# Substitutions in a minibinder against a predicted acetyltransferase from Shimia

Target, a predicted acetyltransferase from Shimia: MTSKLSHIRADDLSIFQNALATYLAEVAPDADLSATPIATRALSEPDHISLWILQDDTRIGFAILRQTATNSRQLREFTIFPPHRRKHLGRDAAHLLFATYPGAWSLSVAANSPHAGAFWRATLNTLPSASGLRELAPELPTQSHKLAFTMLGDSNAA

Starting minibinder: MEEESEEEEERRRLRSYARQLLEYFRAGEIEKAEELIREIAKELGPELRRAFFLFAYDYSGDDSDGSAAEFLSSLAELWNRARR

A model of the two together, with the target as the first chain:
Amino acid sequence: MTSKLSHIRADDLSIFQNALATYLAEVAPDADLSATPIATRALSEPDHISLWILQDDTRIGFAILRQTATNSRQLREFTIFPPHRRKHLGRDAAHLLFATYPGAWSLSVAANSPHAGAFWRATLNTLPSASGLRELAPELPTQSHKLAFTMLGDSNAA
Amino acid sequence: MEEESEEEEERRRLRSYARQLLEYFRAGEIEKAEELIREIAKELGPELRRAFFLFAYDYSGDDSDGSAAEFLSSLAELWNRARR
Repeated sequence: MTSKLSHIRADDLSIFQNALATYLAEVAPDADLSATPIATRALSEPDHISLWILQDDTRIGFAILRQTATNSRQLREFTIFPPHRRKHLGRDAAHLLFATYPGAWSLSVAANSPHAGAFWRATLNTLPSASGLRELAPELPTQSHKLAFTMLGDSNAA
Repeated sequence: MEEESEEEEERRRLRSYARQLLEYFRAGEIEKAEELIREIAKELGPELRRAFFLFAYDYSGDDSDGSAAEFLSSLAELWNRARR
């Protein structure tokens, strides 16, 4: 079984909108959001990288990253769809994602999601080629902390 | 033309509310944030509330490293409490 990443294309917008809507209903059920403008921005903004997570050519989730500098990225959204959630599959996908984009990474952990905190702690503690893992003060009151680290493996090391 | 201008002014006002809420959140002024939500909840029906949350999502992405969806979940919690 092989995990892969694939760019979400403009032709995928409708499928992505539906997947995003399901994700938003899960993590923000009371917000009653339309996924359309969020999905459109994720595919049109030059600083956004939006990726399908694939397992044996099946879409099992997606990730949305924001590039803040040449070698610096934030993880904006990350999900494995409910039918595909099982031990290590989310961790393996996250490891592939971080290895694909070397450099500085950051992400924030929601204060009201203890499962997310446990997941990221376990995932980052087993991440090959990661260095400088540290917890930082949260940027928003809805977050318990921010995680920062560097992925080694510069594709164009001078 | 006047209706488009009125819609643009309303969207700008909603964005200003979202920015103010994020500033209160960052300052730890949760009581002020809830009071502001209470004030704007009196004005907004479901369509405008949805638009407000979308502007809050956009603003949080520009000024935050965190998951925007998790931010929106917490905002909705405050909204439901303040709607009382």

All structures and binding outcomes described here were computed, and none was measured.

## Design 1: R49K

Binder R49 lay in helix 3, with no assignable contacts because the starting sequence could not be docked reliably. Lysine, which kept the positive charge on a shorter side chain, was expected to reduce affinity. The variant also lacked a dependable binding mode, leaving the loss unexplained.

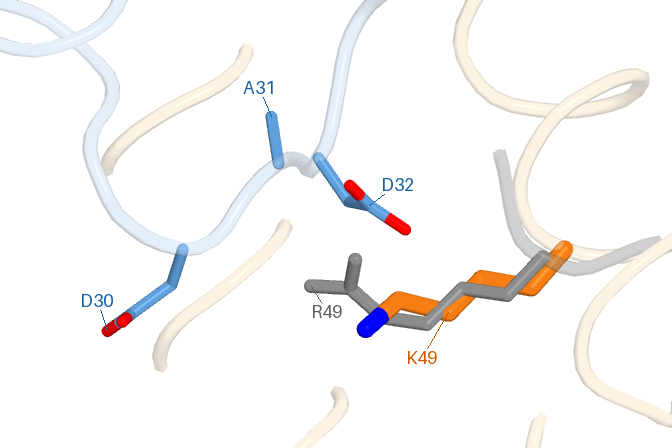
R49K is shown with target D30, A31 and D32, with the old side chain gray, the new one orange and target residues blue. These views use one predicted model apiece and draw its polar contacts as dashes; a bond that most other predictions lack is treated as absent in the text.

## Design 2: I30H, F53A and A76K

These substitutions fell in binder helices 2, 3 and 4, respectively, at positions with no established partners. The result was a poorer predicted binder, still without a defined orientation. Hydrophobic surface had been removed and a charge added, but no single change could be blamed.

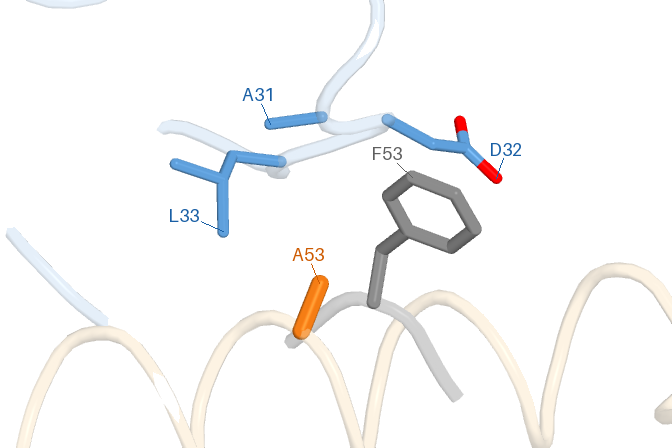
F53A is shown with target A31, D32 and L33.

## Design 3: A68M and S74Y

Two small residues in binder helix 4, their contacts unknown, were replaced with larger ones. The pair was predicted to be harmless but brought no gain. Docking remained uncertain, and the parent sequence was kept.

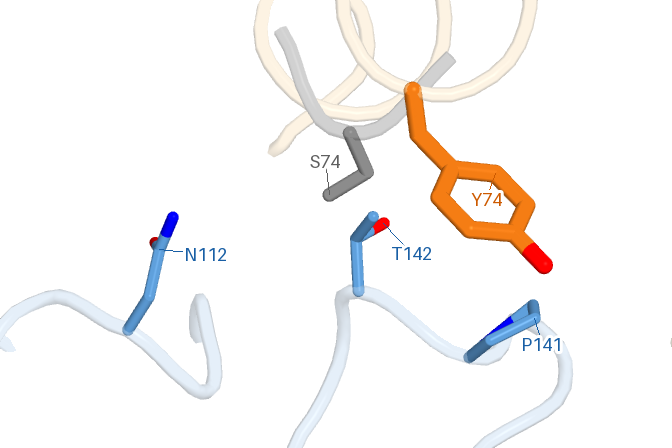
S74Y is shown with target N112, P141 and T142.

## Design 4: L54N

Binder L54 in helix 3, also without known partners, became a polar asparagine. Predicted affinity was essentially unchanged, and the variant was not adopted. With neither sequence reliably placed, this said little about what the position needed.

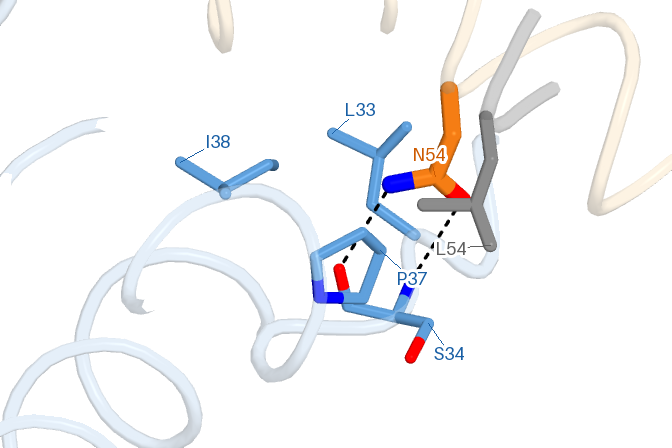
L54N is shown with target L33, S34, P37 and I38.

## Design 5: G28R, G61S and S64A

Binder G28 and S64 lay in loops and G61 in helix 3, all without assigned contacts. Together, the substitutions were expected to enhance affinity, and this design became the parent sequence.

A well-defined complex now appeared. Binder R28 hydrogen-bonded to the backbone of target P138, binder S61 hydrogen-bonded to target R76, and binder A64 rested against target L140. Replacing glycines may also have stiffened the binder, although the individual contributions could not be separated.

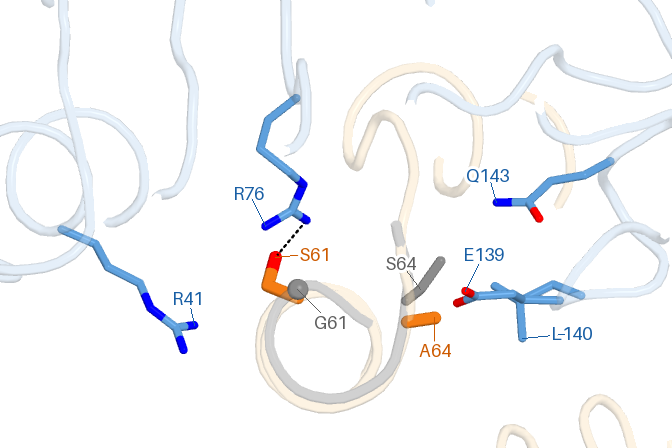
S64A and G61S are shown with target R41, R76, E139, L140 and Q143.

## Design 6: S61Q, S67I and S74H

Binder S61 and the loop residue S67 formed hydrogen bonds with target R76 and E77, respectively, while binder S74 in helix 4 lay against target T142. Replacing all three was predicted to be very harmful, and the binder could no longer be placed reliably. Larger side chains may have crowded these sites, and isoleucine had no hydroxyl to offer the target carboxylate.

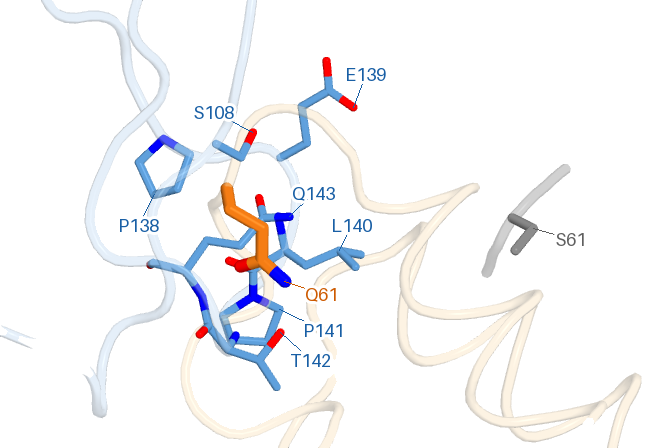
S61Q, overlaid on the parent's pose, is shown with target S108 and P138 through Q143.

## Design 7: Y57E

Binder Y57 in helix 3 packed against target I38. Glutamate made a much poorer predicted binder, with no dependable docking. The likely cause was the exchange of a broad aromatic surface for a carboxylate, which is costly to strip of water beside a hydrocarbon side chain.

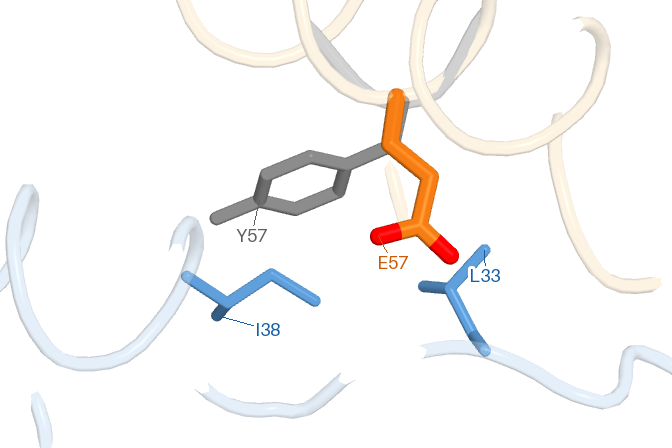
Y57E, overlaid on the parent's pose, is shown with target L33 and I38.

## Design 8: E77Y

In helix 4, binder E77 hydrogen-bonded to target N112. Tyrosine was expected to reduce affinity sharply, and the binding mode became uncertain. Although tyrosine can form hydrogen bonds, its rigid ring probably could not put the hydroxyl where the carboxylate had been.

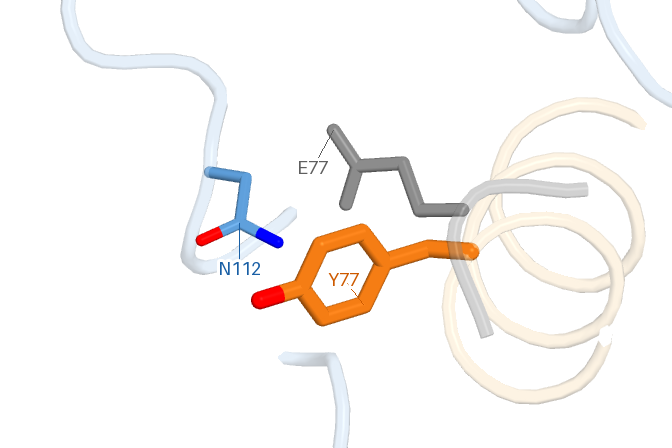
E77Y is shown with target N112.

## Design 9: R26Q, R28K and S73F

Binder R26 in helix 1 only grazed target L140, and binder R28 bonded to the backbone of target P138. Binder S73 in helix 4 hydrogen-bonded to the backbone of target V27 and touched target A28.

The combination was predicted to be severely harmful and left no clear binding orientation. Lysine lacks arginine's reach and phenylalanine lacks serine's hydroxyl, so either might have broken a bond to the target backbone. None of the three changes was tested alone.

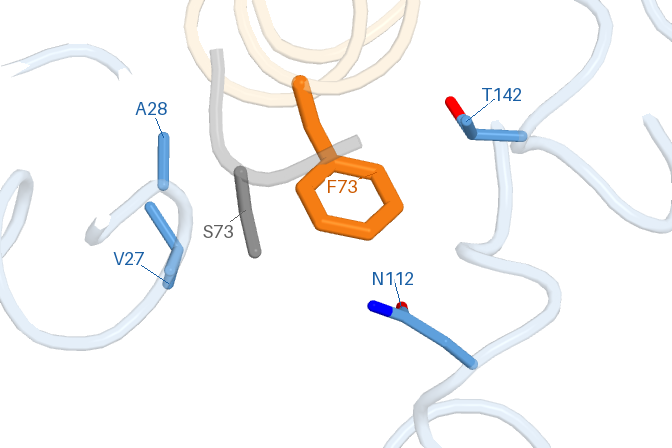
S73F is shown with target V27, A28, N112 and T142.

## Design 10: E77L

Binder E77, the partner of target N112, was changed to leucine. This gave a poorer predicted binder that could not be docked with certainty, though the penalty was smaller than for tyrosine. Both results suggested that the carboxylate's hydrogen bond mattered, with the bulkier ring perhaps carrying an added steric cost.

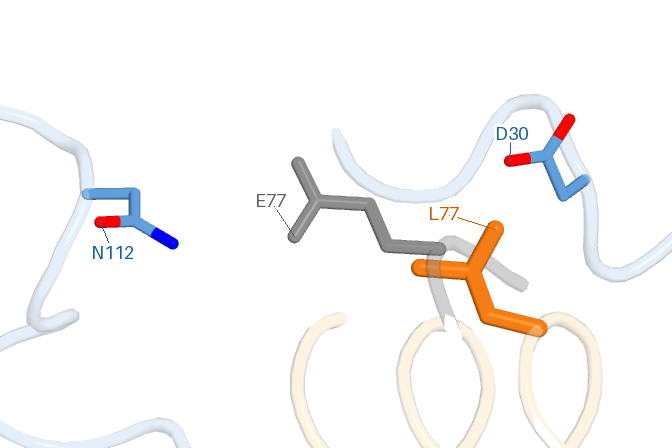
E77L is shown with target D30 and N112.

## Design 11: S73Q

Binder S73, which contacted target A28 and the backbone of target V27, became glutamine. This substitution was expected to enhance affinity greatly and was carried into the parent sequence.

Binder Q73 gave up the bond to V27 but lay along target A28, P29 and D30, hydrogen-bonding to both the backbone and the side chain of D30. Its length and terminal amide probably let it pack against this loop while satisfying the loop's polar groups.

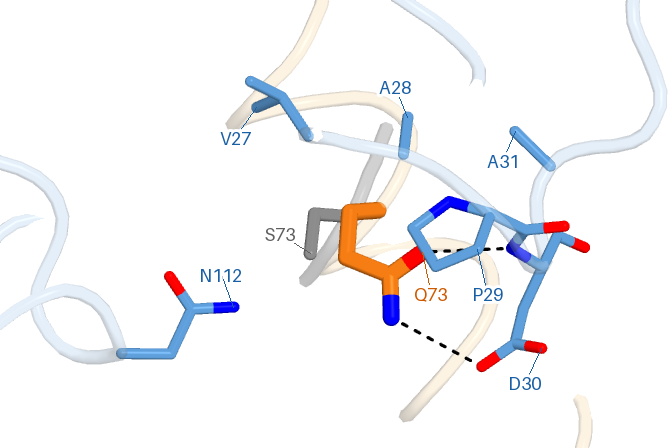
S73Q is shown with target V27 through A31 and N112.

## Design 12: E70A

Binder E70 in helix 4 packed against target A110. Truncation to alanine was predicted to be very harmful.

Binder A70 made only marginal contact with target V27 and A110. Elsewhere, binder L22 gained packing on target L140, but binder F25 lost target T142, binder A64 lost target L140, and the backbone of binder G66 lost its bond to target R76. The longer side chain may therefore have helped seat the binder as a whole.

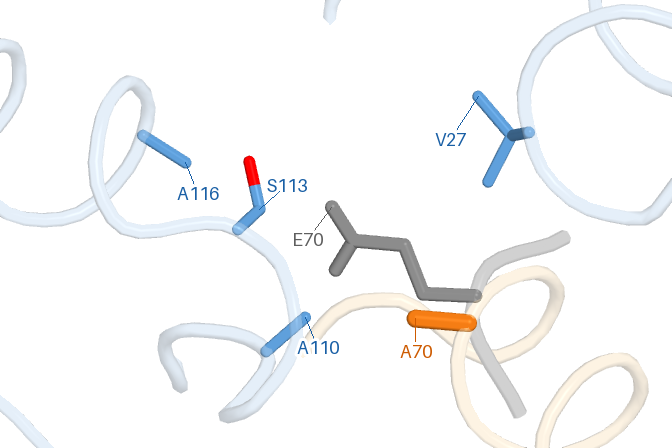
E70A is shown with target V27, A110, S113 and A116.

## Design 13: R28E and F71Y

Binder R28 hydrogen-bonded to the backbone of target P138 and L140 and lay against target P141. Binder F71 in helix 4 packed on target L140.

The pair was expected to reduce affinity markedly, and no reliable complex remained. Glutamate cannot donate hydrogen bonds to backbone carbonyls as arginine can, and tyrosine added a hydroxyl at a nonpolar contact. Either could have been responsible.

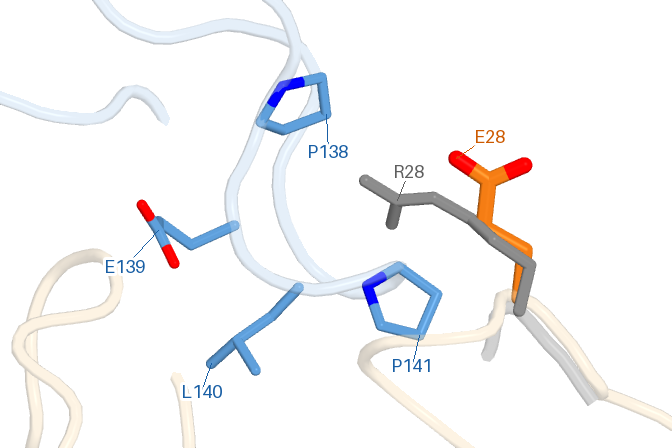
R28E, overlaid on the parent's pose, is shown with target P138 through P141.

## Design 14: A69P

Binder A69, near the start of helix 4, packed against target Y23 and V27, and its backbone hydrogen-bonded to target E77. Proline produced a far poorer predicted binder.

Binder P69 touched target V27 and E77 but lost the Y23 contact and the hydrogen bond, probably because proline has no backbone NH to donate. Binder F25 also lost its packing, binder R28 and G66 lost hydrogen bonds, and binder E77 came close to the like-charged target D30. New packing of binder L22 on target L140 evidently did not compensate.

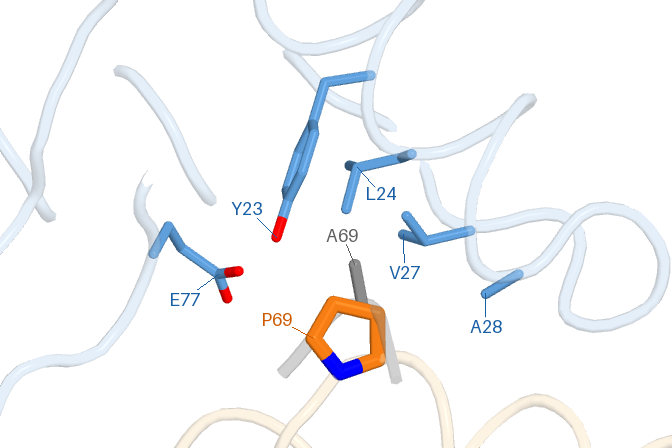
A69P is shown with target Y23, L24, V27, A28 and E77.

## Design 15: A68V and Q73H

In helix 4, the backbone of binder A68 hydrogen-bonded to target E77, while binder Q73 engaged target A28 through D30. Changing both was predicted to be strongly harmful, and the docking became unreliable. Branched valine may have crowded the backbone bond, or the shorter, more rigid histidine may have failed to reproduce glutamine's contacts.

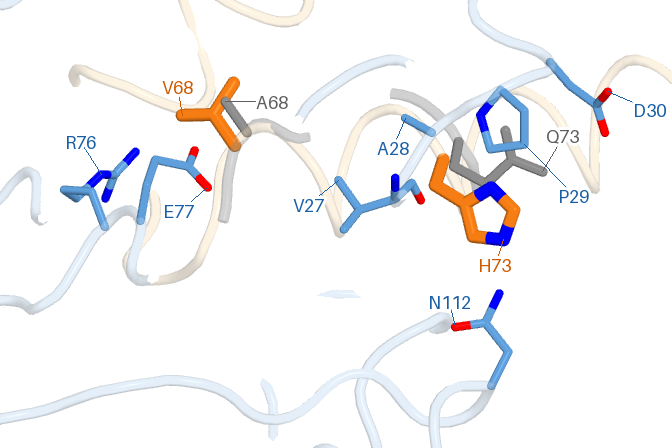
Q73H and A68V are shown with target V27 through D30, R76, E77 and N112.

## Design 16: L22F and D58E

Binder L22 in helix 1 just brushed target L140, and binder D58 in helix 3 formed a salt bridge with target R41. The two substitutions were predicted to be helpful together, and both entered the parent sequence.

Binder F22 packed on target L140, while binder E58 lay against target R41 without the salt bridge. Binder S61 gained a hydrogen bond to target H48, and binder D65 gained packing on target S106. Against this, binder G66 lost its backbone bond to target R76, and binder E77 approached the like-charged target D30. Fuller coverage of L140 was a plausible benefit, but neither substitution was isolated.

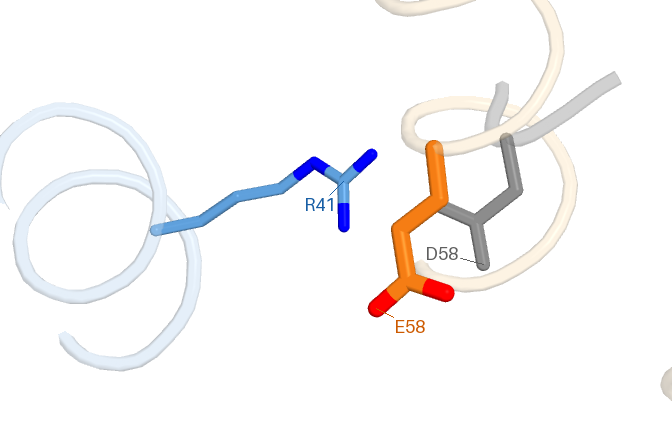
D58E is shown with target R41.

## Design 17: L72A

Binder L72 in helix 4 packed against target L33. Alanine was expected to enhance affinity, and the substitution was retained.

Binder A72 still touched target L33, now joined by binder Y57. Binder L54 gained packing on target I38, and binder D65 gained a hydrogen bond to the backbone of target S108, while binder R49 lost its bond to the backbone of target A31. The smaller side chain probably made room for its neighbors to settle against the target.

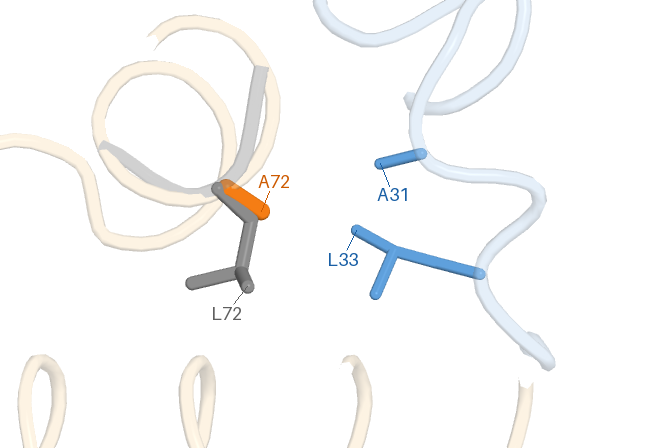
L72A is shown with target A31 and L33.

## The final sequence and what the target favored

Design 17 was the best overall, a far better predicted binder than the starting sequence, with a well-defined modelled interface. It carried L22F, G28R, D58E, G61S, S64A, L72A and S73Q.

Final minibinder: MEEESEEEEERRRLRSYARQLFEYFRAREIEKAEELIREIAKELGPELRRAFFLFAYEYSSDDADGSAAEFAQSLAELWNRARR

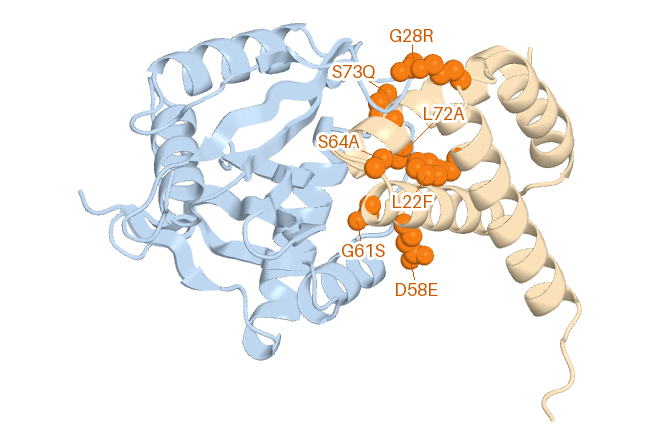
The final complex is shown with the target pale blue, the binder pale orange and the side chains that differ from the start as orange spheres.

The predictions favored nonpolar cover for two target regions. Target L33 and I38 suited an aromatic residue at binder position 57, with L54 alongside and a small alanine at 72. Target L140 through T142 were covered by binder F22, F25, I30, A64 and F71, although none of these contacts was tested in isolation.

The predictions also favored well-placed polar groups: glutamine at binder position 73 for the target loop around D30, and glutamate at 77 for target N112, despite its nearness to D30. Binder position 69 appeared to need a free backbone NH for target E77, and position 70 a side chain long enough to pack on target A110. Binder R28, reaching the backbone of target P138, and the small residues at 61, 67 and 68 were supported only by combined substitutions. Binder D62 and D65 formed modelled salt bridges with target R41 and K146, respectively, but were never varied.

The clearest changes to avoid, according to the predictions, were glutamate at binder position 57, proline at 69, truncation to alanine at 70, and tyrosine or leucine at 77.